Fitting a nanobody to a Phytophthora effector

The surface this nanobody covers is largely helical, with acidic side chains lying beside a nonpolar patch and a short loop. It belongs to an RxLR effector protein from Phytophthora fragariae.

Target sequence: MLEAAKRDPGTTKIATRLQVAQMRDWIRGGKSFDDVLALLKLDDGVDKILANPALGTLGVYINQFNKINPGKQTNTIDRLTVQFGDEALAKMLEAAKKVPSTEKLAKELQVAQFAQWLAEGAKPANIW

Starting nanobody: QVQLVESGGGLVQAGGSLRLSCAASGSISSLLYVGWYRQAPGKQRELVAVIFNDGSTYYADSVEGRSTISSDNAKNTVYLQLSSLKPEDTAVYYCNARPFRKAGEEPPENYWGQGTQVTVSS

All structures here are predicted, and every verdict on binding is computed from them rather than measured. Numbering runs sequentially along each chain, not by an antibody scheme. Each step changes the template, meaning the best binder so far.

At the outset, the binder's CDR1 and CDR2 loops rest on target W117 and L118, while CDR3 reaches the stretch from target D78 to E87.

The first step is Y33F in CDR1. The tyrosine lies against target W117 and hydrogen-bonds to its backbone. Given Y33F, the model would expect diminished binding, so the template stays. The variant cannot be placed with confidence. Phenylalanine lacks the hydroxyl, which suggests that the hydrogen bond matters in this template.

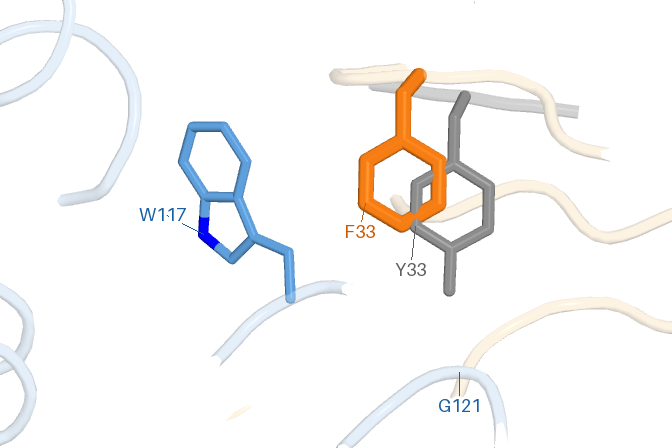
Y33F beside target W117 and G121, with the old side chain gray, the new one orange and target residues blue. Dashes in these pictures mark polar contacts in a single prediction; a bond that most other predictions lack is treated as absent in the text.

The next step combines F52Y, G104Y and P107A. Binder F52 rests on target W117, G104 makes a backbone-to-backbone hydrogen bond with target V82, and P107 grazes target E120. These changes are predicted to leave the nanobody a weaker binder and are dropped. No reliable pose emerges. Replacing glycine and proline could reshape CDR3, but the three effects cannot be separated.

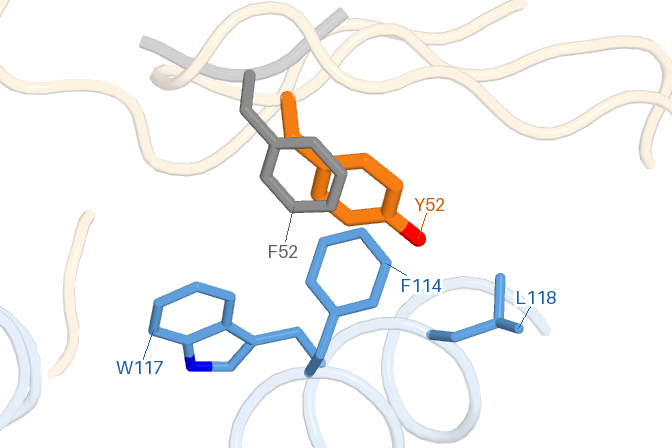
F52Y with target F114, W117 and L118.

L32W, R98M and A103I follow. Binder L32 touches target W117, R98 forms salt bridges with target D86 and E120, and A103 sits against target F84. The set is likely a major setback, and its placement is uncertain. Methionine cannot pair with the acids, and either of the enlarged side chains may crowd the interface.

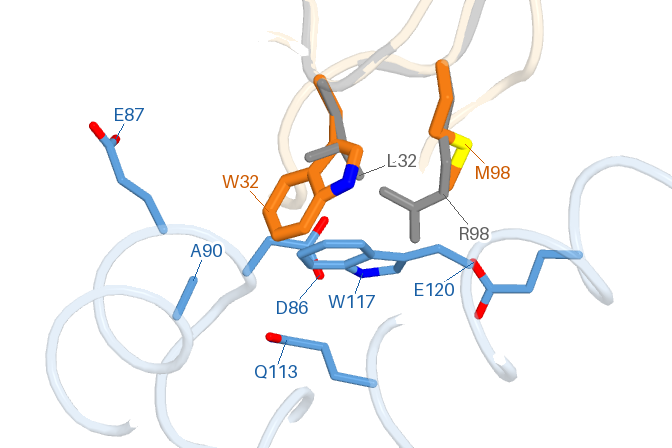
L32W and R98M, overlaid on the template's pose, near target D86, W117 and E120.

V50F, R98Y and A103H revisit two of those sites, at the target's acids and F84, and add a valine that only brushes target L118. The computed effect is strongly unfavorable for binding. Without a dependable structure, lost charge and added bulk are both plausible causes.

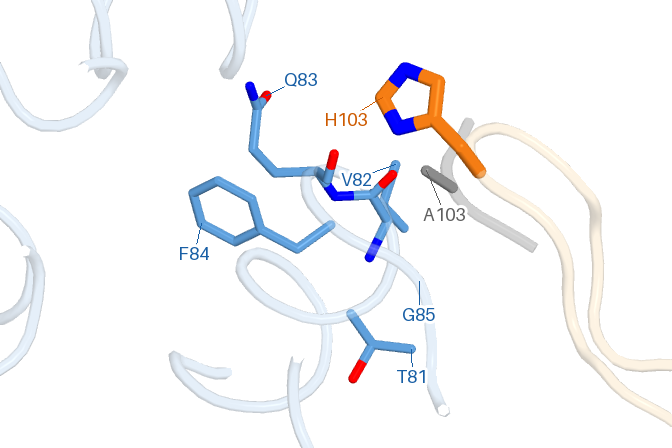
A103H beside target V82, Q83, F84 and G85.

R101S shortens a CDR3 arginine that pairs with target D78, leans on target T81 and hydrogen-bonds through its backbone to target D86. Against the template, this variant wins on predicted affinity and takes its place. Serine keeps the backbone bonds and settles against D86, while binder R98 loses its salt bridge to D86 and gains contact with target W117. The backbone at position 101 therefore seems able to anchor the loop without a long side chain, though the contacts do not clearly explain the gain.

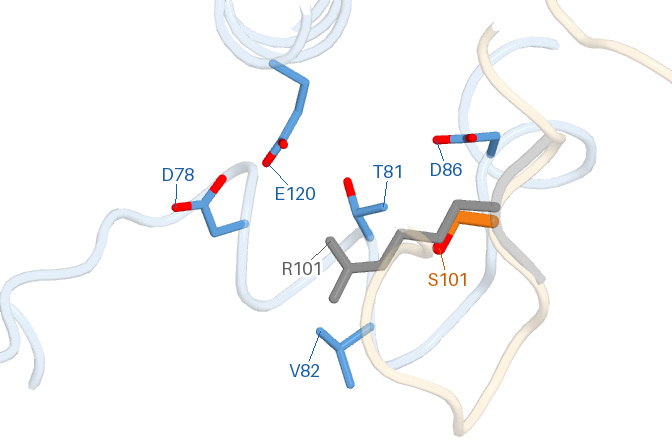
R101S with target D78, T81 and D86.

N96D, S101D and N110S all fall in CDR3. Binder S101 holds target D86, whereas N96 skims target G121 and N110 skims target E120 and G121. Given these changes, the model would expect greatly diminished binding, and it finds no convincing pose. Repulsion is a reasonable guess, since new carboxylates are being offered to an acidic surface.

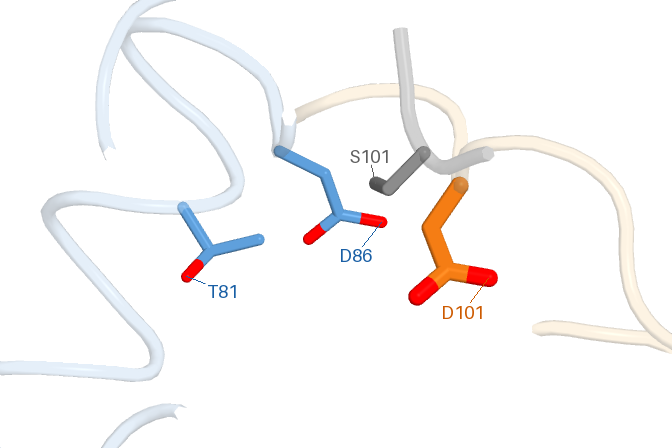
S101D, overlaid on the template's pose, near target T81 and D86.

Y33F now comes with Y58K and E105Q. Binder Y33 bonds to the backbone of target W117 and touches W117 and L118, Y58 covers target F114 and L118, and E105 scarcely reaches target V82. The trio leaves a weaker binder in the prediction. F33 keeps its packing without the hydrogen bond, K58 retains only L118, and Q105 stays peripheral. Binder R98 regains its bridge to target D86, apparently too little to offset the losses.

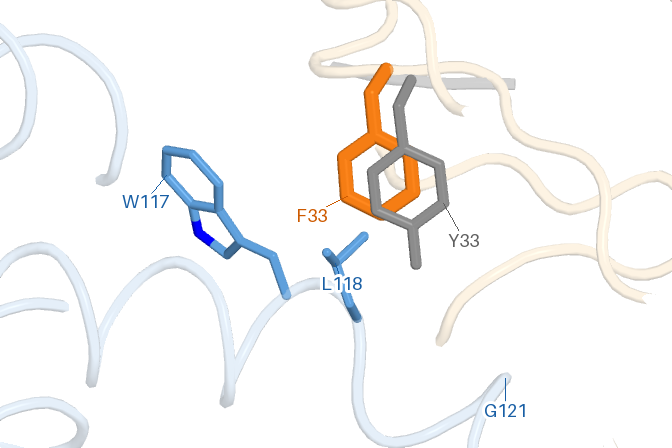
Y33F with target W117, L118 and G121.

Next come F100N, A103H and E106V. Binder A103 rests on target F84, while F100 lightly touches target D86 and E106 lies at the edge of target R79 and V82. This is likely a large setback, with no trustworthy pose to inspect. Histidine may be too big for the alanine's place, or the loop may miss an acid near R79.

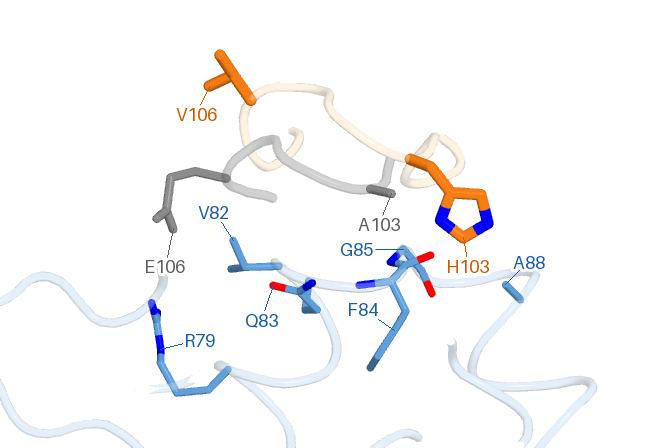
A103H and E106V, overlaid on the template's pose, near target R79, V82 and F84.

L32Y, F52Y and G104A alter all three CDRs. Binder L32 meets target W117, F52 meets target F114 and W117, and G104 bonds to the backbone of target V82. The modelled effect on binding is very unfavorable, and the complex is poorly defined. The tyrosines bring hydroxyls to a nonpolar patch, and alanine restricts a backbone that glycine leaves free, so either could contribute.

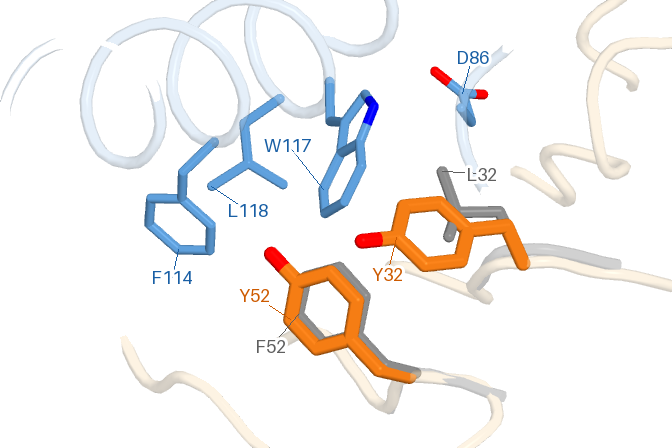
L32Y and F52Y, overlaid on the template's pose, near target F114, W117 and L118.

Another step joins Y58F, A103Y and E109G. Binder Y58 lies on target F114 and L118, A103 lies on target F84, and E109 just reaches target K123. Against the template, the variant loses heavily on predicted affinity and has no secure placement. Each larger residue tried at 103 has accompanied a steep loss, hinting at limited room, but always alongside other changes.

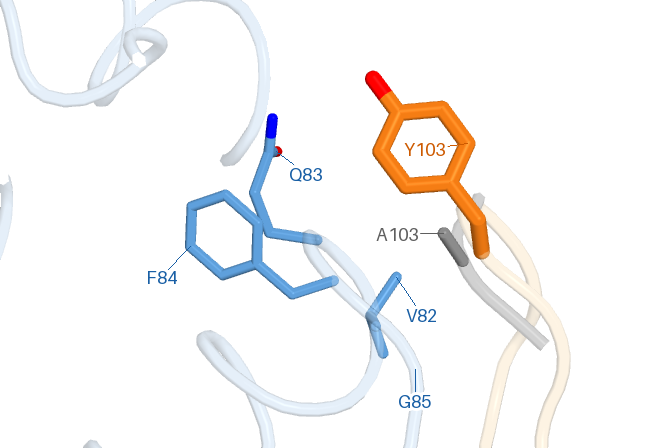
A103Y beside target V82, Q83, F84 and G85.

E106R alone reverses the charge of a residue in glancing contact with target R79 and V82. Given E106R, the model would expect sharply diminished binding. The new contacts cannot be read reliably, but repulsion from R79 is a natural inference. Charges act over a distance, so even a lightly touching residue can matter.

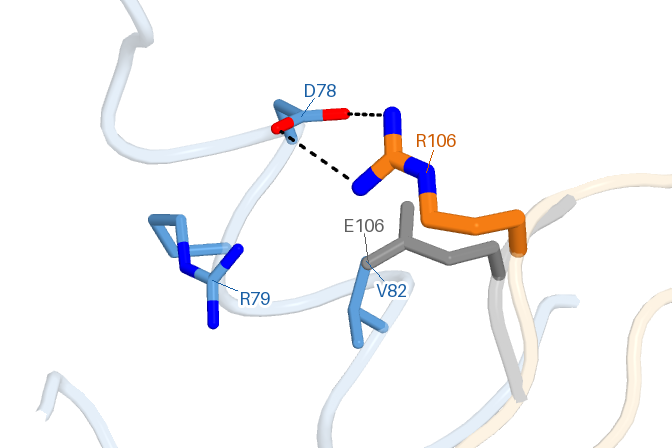
E106R with target D78, R79 and V82.

R98D makes the opposite reversal, at an arginine lying against target W117 and E120. It is predicted to leave a much weaker binder, with no settled pose, and the R101S design remains the template. Aspartate is probably too short to replace the packing and is likely repelled by target D86 and E120. A need for positive charge here would also fit the methionine and tyrosine variants.

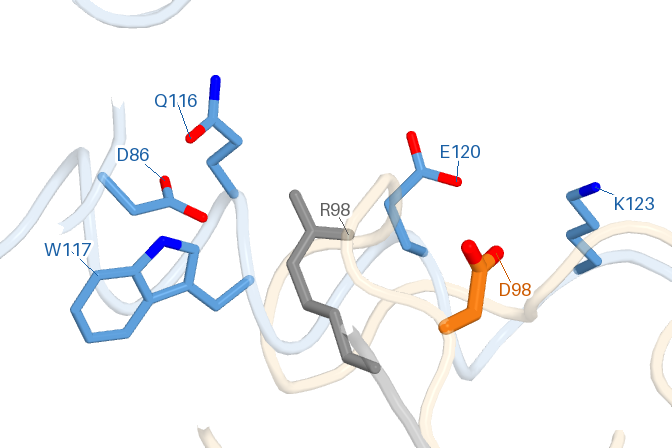
R98D, overlaid on the template's pose, near target D86, W117 and E120.

D54N, F100M and S101R are tried together. Binder D54 has no steady partner, F100 grazes target D86, and S101 holds D86 through its backbone. The combination is likely an improvement and becomes the template. N54 hydrogen-bonds to target E94, M100 lies against target E87, and R101 recovers the salt bridge to target D78 while keeping the backbone bonds. Removing an acid and adding a base plausibly suits this acidic surface. Since serine was preferred when 101 changed alone, however, arginine cannot simply take the credit.

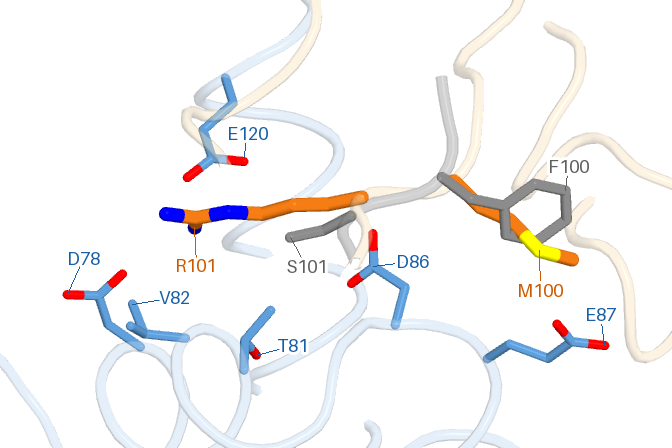
S101R and F100M with target D78, T81, D86 and E87.

Y33F appears next with P107E and N110H. Binder Y33 bonds to the backbone of target W117 and touches W117 and L118, P107 now rests on target E120, and N110 rests on target G121. The computed effect is favorable for binding, and all three changes are carried forward. The pose shifts: F33 stays on W117, E107 has no steady contact, and H110 both touches and hydrogen-bonds to E120. Binder R45 gains a bond to the backbone of G121, while N54 loses its bond to target E94. The new arrangement may compensate for the hydroxyl whose removal was costly earlier.

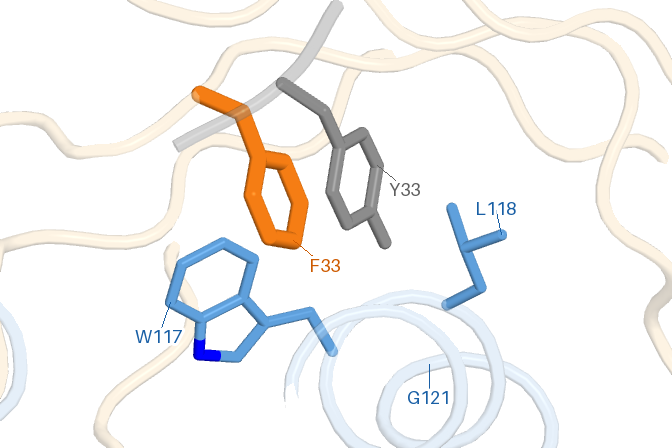
Y33F shown against target W117, L118 and G121.

L31F, M100F and E107P come next. Of the old residues, only M100 has a steady partner, target E87. Against the template, this variant loses badly on modelled affinity. F31 finds no lasting contact, F100 touches target D86 and E87, and P107 brushes target E120. Elsewhere, binder E106 loses a salt bridge with target R79, R101 leaves target T81, and Y58 leaves target F114. Restoring two original residues may bend CDR3 in a way that no longer suits the shifted pose, although L31F could also contribute.

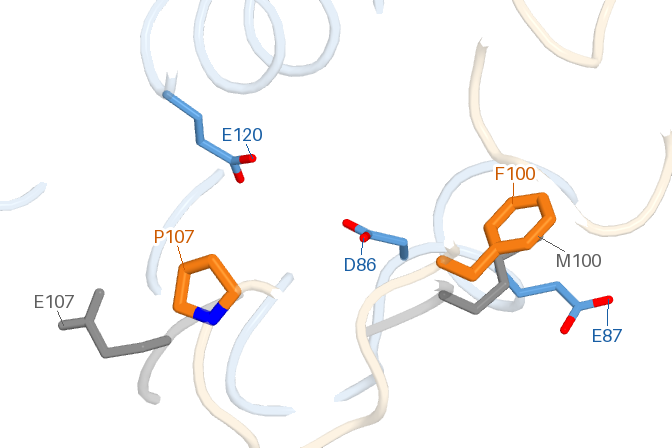
M100F and E107P with target D86, E87 and E120.

Y58F alone removes the hydroxyl from the ring covering target F114 and L118. Given Y58F, the model would expect essentially unaltered binding, so the template keeps tyrosine. Phenylalanine makes the same contacts, suggesting that the ring does the work. This also fits the loss of F114 contact with lysine, and points toward the companion changes in the earlier Y58F combination.

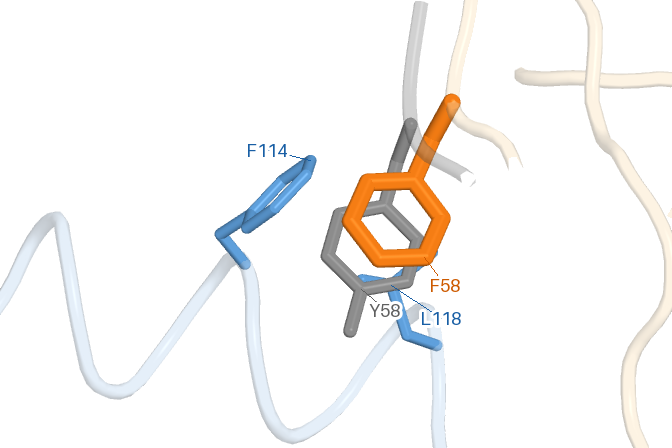
Y58F with target F114 and L118.

L32Y alone replaces the leucine resting on target W117. It is expected to leave a far weaker binder and is not kept. Tyrosine only skims target E87 and W117. Binder L47 loses target L118, and Y58 loses both target F114 and L118, although F33 and F52 pick up L118 and N54 regains target E94. A large ring at 32 seems to unseat the surrounding packing, consistent with the earlier combinations carrying tryptophan or tyrosine there.

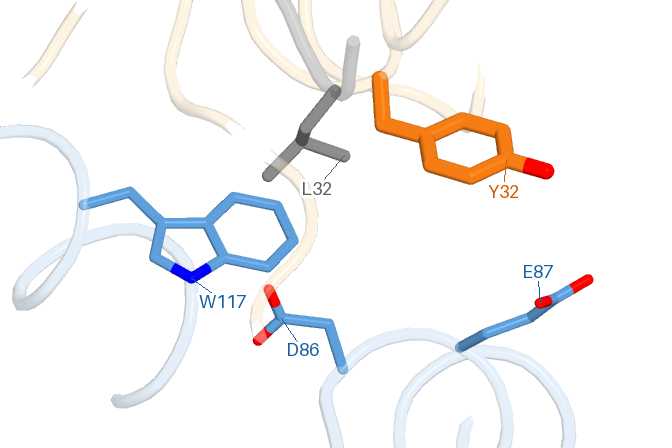
L32Y with target D86, E87 and W117.

The best design overall carries Y33F, D54N, F100M, P107E and N110H, with position 101 back at arginine. Its predicted binding is far better than that of the starting nanobody, and its interface is modelled with moderate confidence.

Final sequence: QVQLVESGGGLVQAGGSLRLSCAASGSISSLLFVGWYRQAPGKQRELVAVIFNNGSTYYADSVEGRSTISSDNAKNTVYLQLSSLKPEDTAVYYCNARPMRKAGEEEPEHYWGQGTQVTVSS

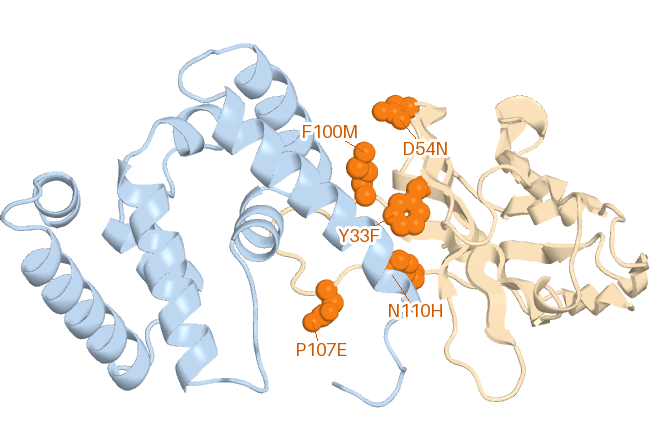
The whole final complex, with the target pale blue, the binder pale orange and side chains that differ from the start as orange spheres.

The predictions favor a binder that covers target F114, W117 and L118 with nonpolar side chains: leucine at binder positions 32 and 47, valine at 50, and aromatic rings at 33, 52 and 58. Tyrosine and phenylalanine serve equally at 58, whereas phenylalanine at 33 is favored only in company with E107 and H110. Binder framework residues Y37, R45 and W112 gather around target G121.

Along CDR3, the predictions favor matched charges and backbone hydrogen bonds. Binder R98 pairs with target D86 and E120, E106 pairs with target R79, and H110 bonds to target E120, while M100 rests on target E87. The backbones of binder 101 and G104 hold target D86 and V82, respectively, with either serine or arginine workable at 101. The clearest things to avoid are charge reversal at 98 or 106 and a bulky ring at 32. On the weaker evidence of combined changes, the predictions also favor keeping 103 and 104 small and keeping acids away from 96 and 101.